Q: How does a binder cover a site that combines greasy helical side chains, an exposed strand edge and scattered charges? The target is a SelT/SelW/SelH family protein from Bacteria candidate phyla.

Its sequence: MPKPTITIEYCDECMYLKPALEAAQKILESYADRVEAVMLKPGHDGVFRVTADKTVIIEMGDEGLPSADRVAHAVSEFLAREKSL

The starting minibinder, 94 residues long: MKRIFAFAQDKNGRIYLLRETEAKPKDVTDVLLEYLREITKKPGVVAGALVVEDAETGEIELLIVLNIDKNGFAILLSEKKAIKKYREIMKLVQ

Predicted starting complex, target first:
């Protein structure tokens, strides 16, 4: 039963590494046994995008950066949709 | 006060202490960010560990273990894999 890898693409020049690390820590703290890993991928142009495998589960929109709690919640929703295996 | 360590592993499997400091609890995240950037940019490093411990008790409060892929992207390991890798690291630290 494969666990998803969570990728956080974050705008490095925007200084989004801090929110990316905070989100990664929250995910690993909350769902460590249900995710394979969290990858931090530097990007550009204001990006902050969280994917589970190849599915975008949350990203920055007009409302601004999602909090670590909102990111972790989005991961939990993705995991719930994967259903009991 | 917290003690913060960064360990690095090179492509030959050698493990060494890259950085170490004491910091107030409010500053821990900034130190972790600095150390993470240094690990991912250090030539020849393929894995690393960031450890936060209580300076009074010595208890480990946070363990972040990562692999670094060919593009320099940090891949943070799940808790079980992180503990296993960290134990391997501690066997080899001089």
């Amino acid at each position: 039963m494969p666990k998803p890898t969570i990728t956080i693409e974050y705008c490095d020049e925007c200084m989004y590494l801090k929110p990316a690390l905070e989100a990664a820590q929250k995910i690993l703290e909350s769902y460590a046994d249900r995710v394979e890993a969290v990858m931090l991928k530097p990007g550009h142009d204001g990006v902050f995008r969280v994917t589970a495998d190849k599915t975008v589960i949350i990203e920055m929109g007009d409302e601004g950066l999602p909090s670590a709690d909102r990111v972790a919640h989005a991961v939990s929703e993705f995991l719930a949709r994967e259903k009991s295996l | 006060m917290k003690r913060i360590f960064a360990f690095a592993q090179d492509k030959n499997g050698r493990i060494y202490l890259l950085r170490e400091t004491e910091a107030k609890p409010k500053d821990v995240t900034d130190v972790l960010l600095e150390y993470l950037r240094e690990i991912t940019k250090k030539p020849g490093v393929v894995a690393g560990a960031l450890v936060v411990e209580d300076a009074e008790t010595g208890e480990i409060e946070l363990l972040i273990v990562l692999n670094i892929d060919k593009n320099g992207f940090a891949i943070l390991l799940s808790e079980k894999k992180a503990i296993k890798k960290y134990r391997e690291i501690m066997k080899l630290v001089q």

A: In principle, it must bury nonpolar surface while giving polar groups partners to replace the water they lose. Nothing here is measured; both structures and outcomes are computed.

Q: The start is our working design. Following Phe73Arg + Lys81Arg, how does binding compare?

A: It is predicted to be far worse. Binder Phe73 originally rests against target Met39, Lys41 and Pro42, while binder Lys81 pairs with target Glu36. The mutant cannot be placed reliably. Repulsion between Arg73 and target Lys41 is plausible, but neither substitution is isolated.

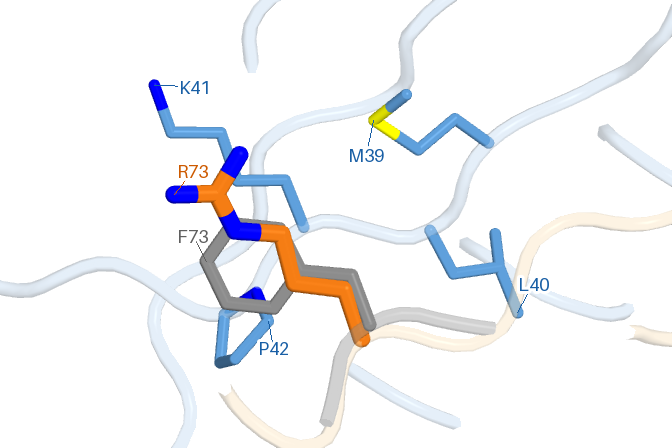
Phe73Arg beside target Met39, Lys41 and Pro42, with the old side chain gray, the new one orange and target residues blue. Here and below, any dashes link polar atoms that lie close in one sampled model; the text counts only contacts that most of the models share.

Q: What's the verdict on Ala74Lys?

A: Unfavorable, with far weaker predicted binding. The backbone of Ala74 hydrogen-bonds to that of target Leu40. Lysine leaves no dependable bound arrangement, perhaps because a long, charged side chain cannot fit where the strands meet.

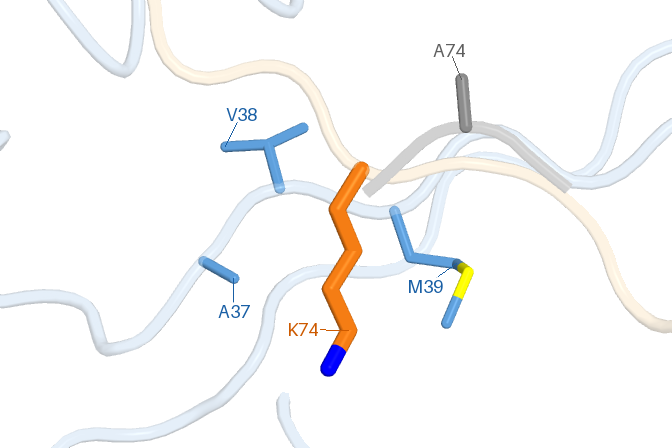
Ala74Lys with target Ala37, Val38 and Met39.

Q: Claim: Thr40Val + Phe73Asn binds better than the working design. Agree or disagree?

A: Disagree; it is predicted to be about equal. Binder position 40 has no lasting target contact either way. Asn73 still touches target Met39 and Lys41 but loses Pro42.

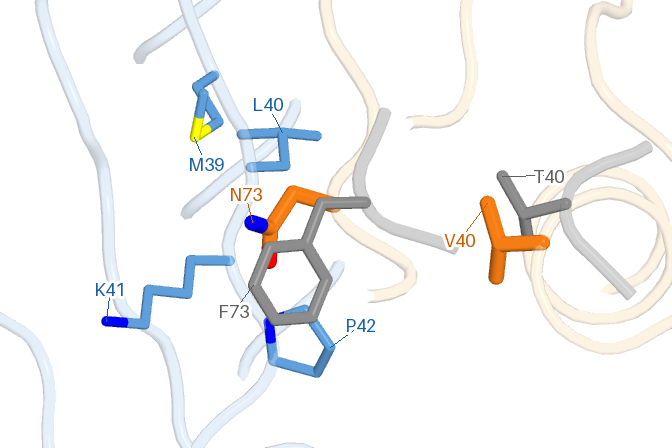
Thr40Val + Phe73Asn with target Met39, Lys41 and Pro42.

Q: How does Phe73Asn alone compare?

A: It is predicted to bind better and becomes the working design. Asn73 keeps target Met39 and Lys41, although binder Lys81 loses its salt bridge. A small polar amide may suit this spot better than a ring. By comparison, Thr40Val seems to cancel the gain.

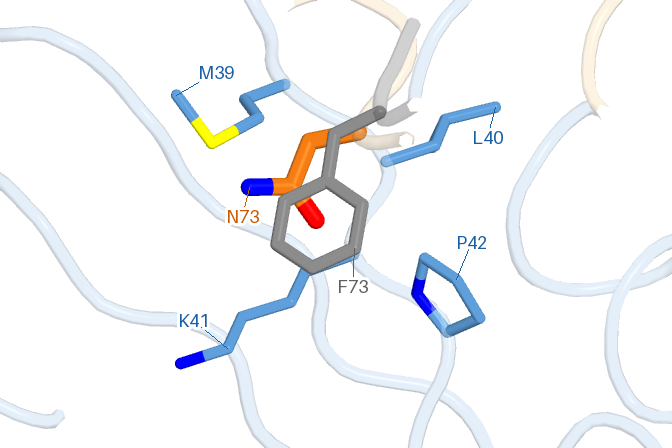
Phe73Asn with target Met39, Lys41 and Pro42.

Q: What's the verdict on Ala74Trp?

A: Unfavorable: modelled binding is far weaker. Where alanine pairs backbones with target Leu40, tryptophan gives no trustworthy placement. Charged and aromatic replacements both fail, suggesting that size is the problem.

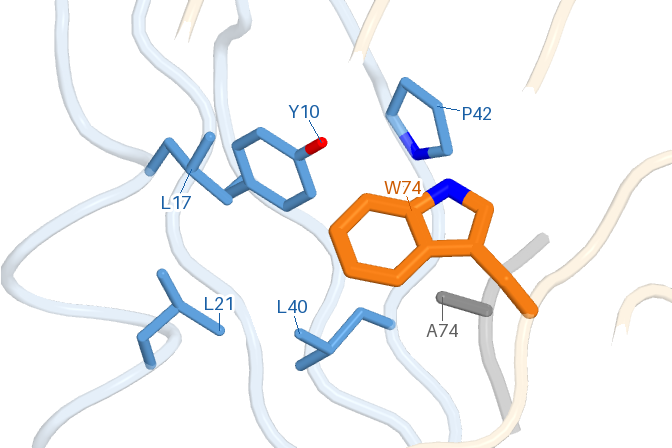
Ala74Trp with target Tyr10, Leu17, Leu21 and Leu40.

Q: Would you agree or disagree that Lys41Arg + Asn73Lys binds better?

A: Disagree; the prediction is far worse. Beforehand, binder Lys41 pairs with target Asp12, and Asn73 touches target Met39 and Lys41. Afterward, the arrangement is uncertain. Positive charge at binder position 73 is again a suspect, though again not isolated.

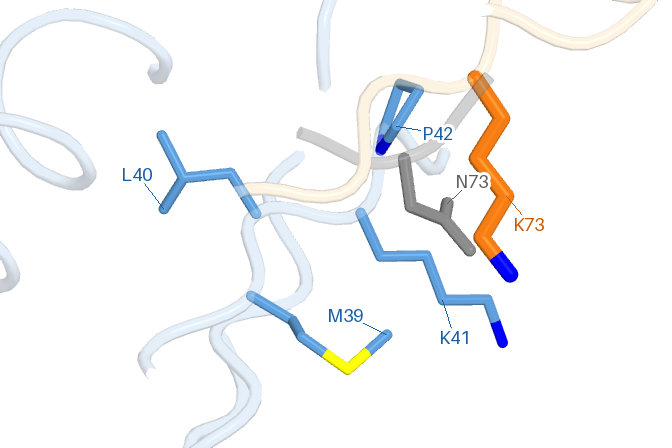
Asn73Lys with target Met39, Lys41 and Pro42.

Q: Following Ile75Val, how does the binder fare?

A: It is expected to bind worse. Both side chains lie against target Met39, but valine is a carbon smaller and may cover it less well. Binder Lys81 regains its salt bridge without making up the loss.

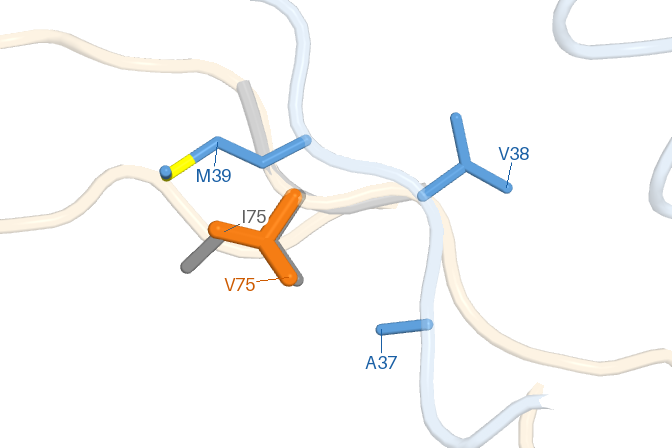
Ile75Val with target Ala37, Val38 and Met39.

Q: And the verdict on Ile64Val + Leu77Pro?

A: Unfavorable, with far weaker computed binding. Val64 loses isoleucine's contact with target Leu21, and binder Thr29 leaves target Lys18. Leu77 grazes target Leu28; proline also brushes Glu36 and Ala37. Binder Ser78 gains a backbone hydrogen bond and Lys81 a salt bridge, both to target Glu36. Lost packing may outweigh these, but blame cannot be divided.

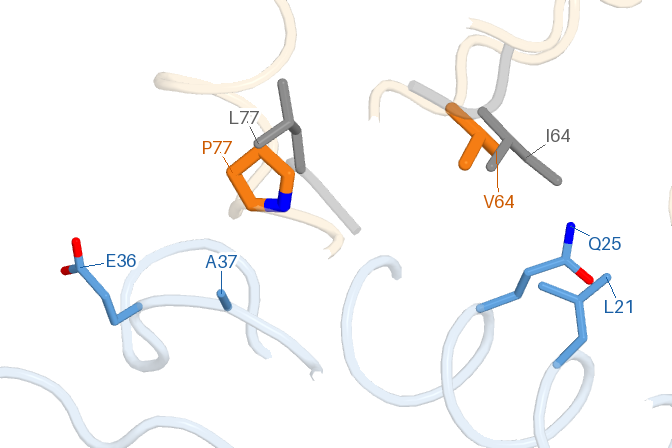
Ile64Val + Leu77Pro with target Leu21, Gln25, Glu36 and Ala37.

Q: Claim: the Asn73Val mutant is a better binder. Agree or disagree?

A: Disagree; it is predicted to bind far worse. Valine touches target Met39 and Lys41 just as asparagine does, so the contacts don't explain the drop.

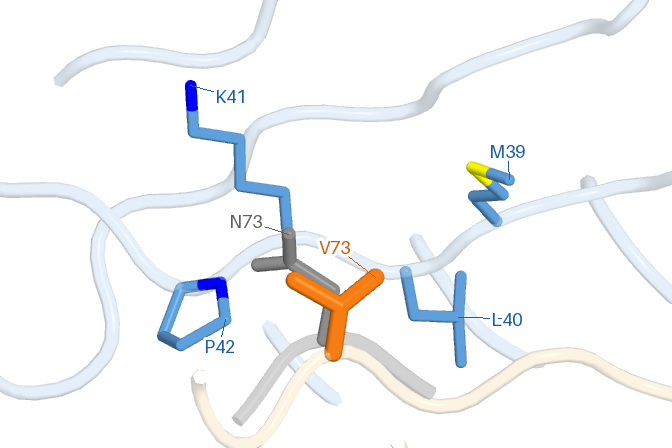
Asn73Val with target Met39, Lys41 and Pro42.

Q: How does Leu33Tyr compare with the working design?

A: Its modelled binding is worse. Leucine meets target Leu17 and Lys18, whereas tyrosine keeps only Lys18. Binder Asp30 gains a salt bridge to that lysine and Ile64 reaches target Gln25, but the lost leucine-to-leucine fit may matter more.

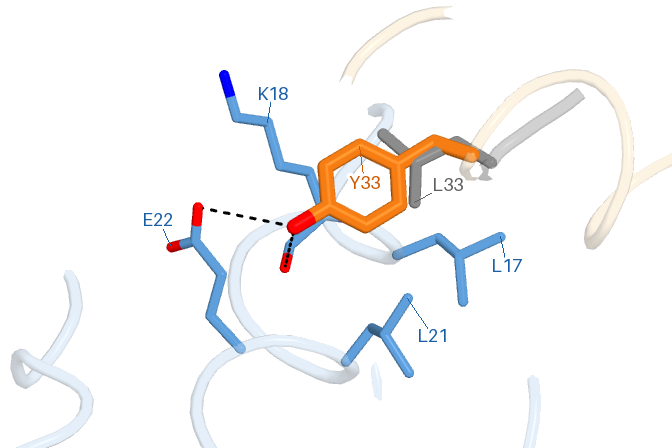
Leu33Tyr with target Leu17, Lys18 and Leu21.

Q: What's the verdict on Ser78Pro?

A: Favorable: predicted binding is far stronger, and this becomes the working design. Serine only skims target Leu28 and Ala32. Proline settles against both and against target Glu36, which pairs with binder Lys81 again. Its ring probably adds nonpolar coverage while stiffening the binder's loop.

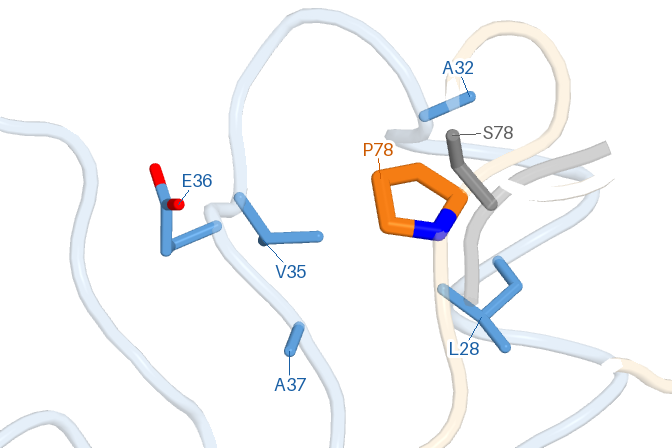
Ser78Pro with target Leu28, Ala32 and Glu36.

Q: Agree or disagree: Leu77Lys + Lys81Arg improves binding?

A: Disagree; it is computed to bind worse. Position 77 trades a glancing touch on target Leu28 for packing against Ala37, and Arg81 loses the bridge to target Glu36. Along the binder's first helix, Thr29 gains contacts while Leu36, Arg37 and Lys41 lose some, suggesting a shift that either substitution could cause.

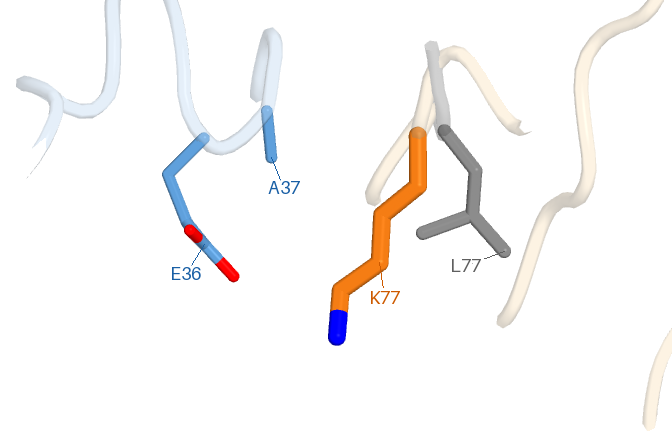
Leu77Lys with target Glu36 and Ala37.

Q: Following Ile15Ala + Lys41Arg, how does binding compare?

A: It is predicted to be better, and both substitutions join the working design. Binder position 15 has no persistent target contact before or after, and Arg41 keeps lysine's salt bridge to target Asp12. The contacts reveal neither why this helps nor which substitution is responsible.

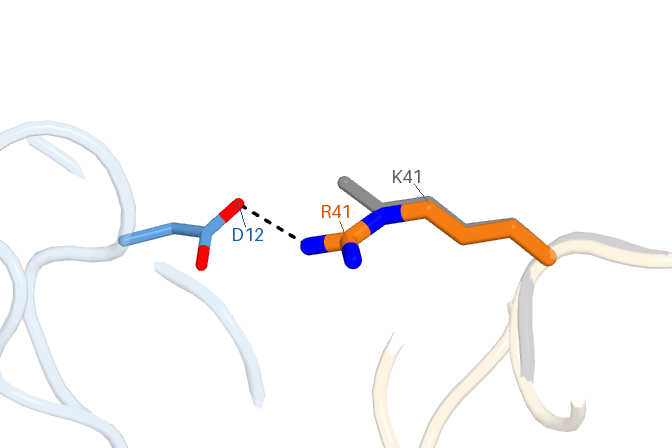
Lys41Arg with target Asp12.

Q: What's the verdict on Ile64Leu?

A: Indifferent, with no real change in predicted binding, so isoleucine stays. Contact with target Gln25 gives way to a light touch on Leu21, suggesting some tolerance for a similarly sized nonpolar residue.

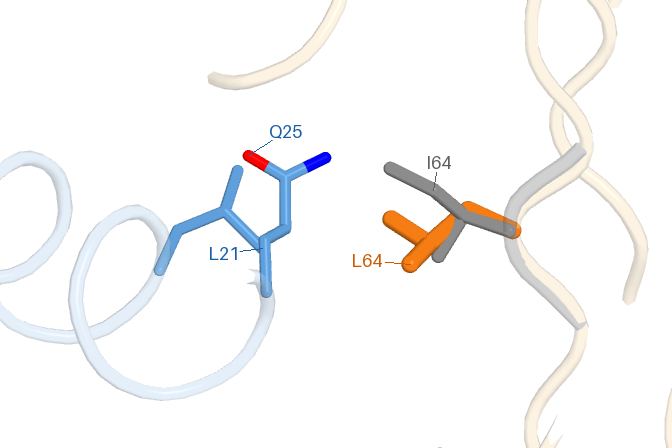
Ile64Leu with target Leu21 and Gln25.

Q: Claim: Arg37Ala + Gly72Ile binds better. Agree or disagree?

A: Disagree; expected binding is far worse. Ala37 loses arginine's packing against target Leu17. Gly72 grazes target Pro42, and isoleucine adds only a brush with Leu40. Binder Leu36 leaves target Leu17 and Leu21, and Arg41 loses its bridge, despite gains at binder Thr29 and Asp30. Either substitution might be displacing the helix.

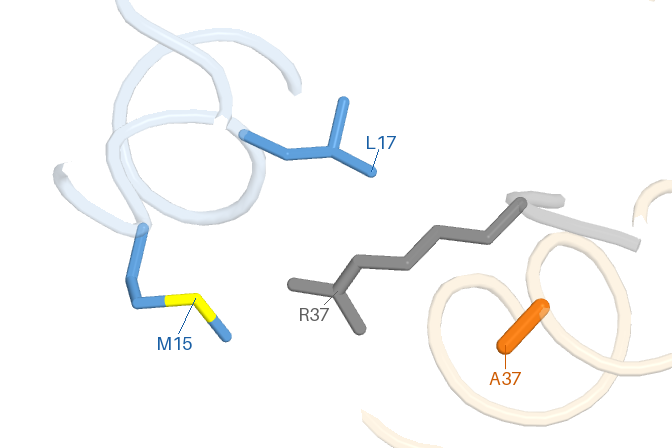
Arg37Ala with target Met15 and Leu17.

Q: How does Arg41His compare?

A: It is predicted to bind comparably, so arginine stays. Histidine loses the salt bridge to target Asp12 and finds no steady partner, which suggests that this bridge is dispensable.

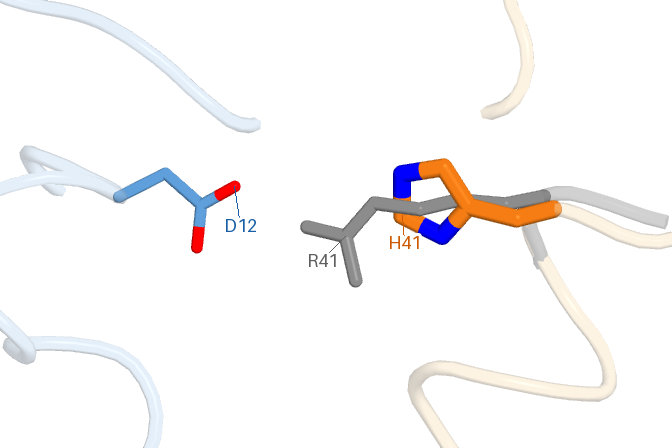
Arg41His with target Asp12.

Q: Which design ranks highest overall?

A: The one carrying Ile15Ala + Lys41Arg + Phe73Asn + Ser78Pro. It is predicted to bind far better than the start, with a confidently modelled interface.

Its sequence: MKRIFAFAQDKNGRAYLLRETEAKPKDVTDVLLEYLREITRKPGVVAGALVVEDAETGEIELLIVLNIDKNGNAILLPEKKAIKKYREIMKLVQ

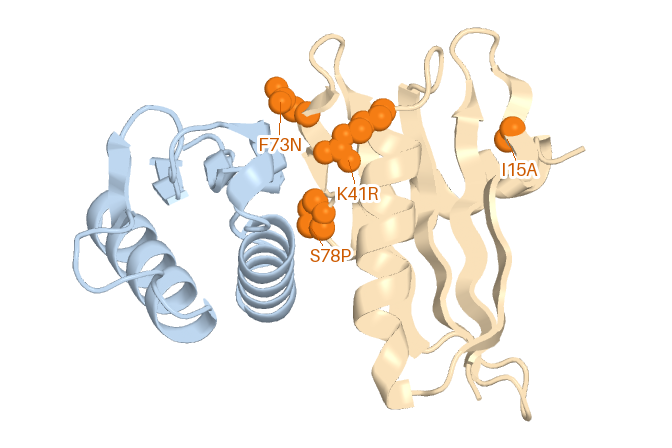
The final complex, target pale blue and binder pale orange, with side chains that differ from the start as orange spheres.

Q: So what does this target want from a binder?

A: The predictions favor a paired strand flanked by nonpolar packing. Binder Ala74 and Leu76 make backbone hydrogen bonds to target Leu40 and Val38. Position 74 should stay small, isoleucine beats valine at 75 against target Met39, and asparagine is the best residue tried at 73. In the following loop, proline at 78, covering target Leu28 and Ala32, gives the clearest gain.

On the binder's helix, the predictions favor keeping Leu33 and Leu36 over target Leu17 and Leu21, with Thr29 and the long Arg37 alongside. Binder Arg41 and Lys81 pair with target Asp12 and Glu36, but salt bridges track the outcomes poorly. The predictions argue against bulk at binder position 74, tyrosine at 33, valine and probably positive charge at 73, and trading helical packing for extra polar contacts.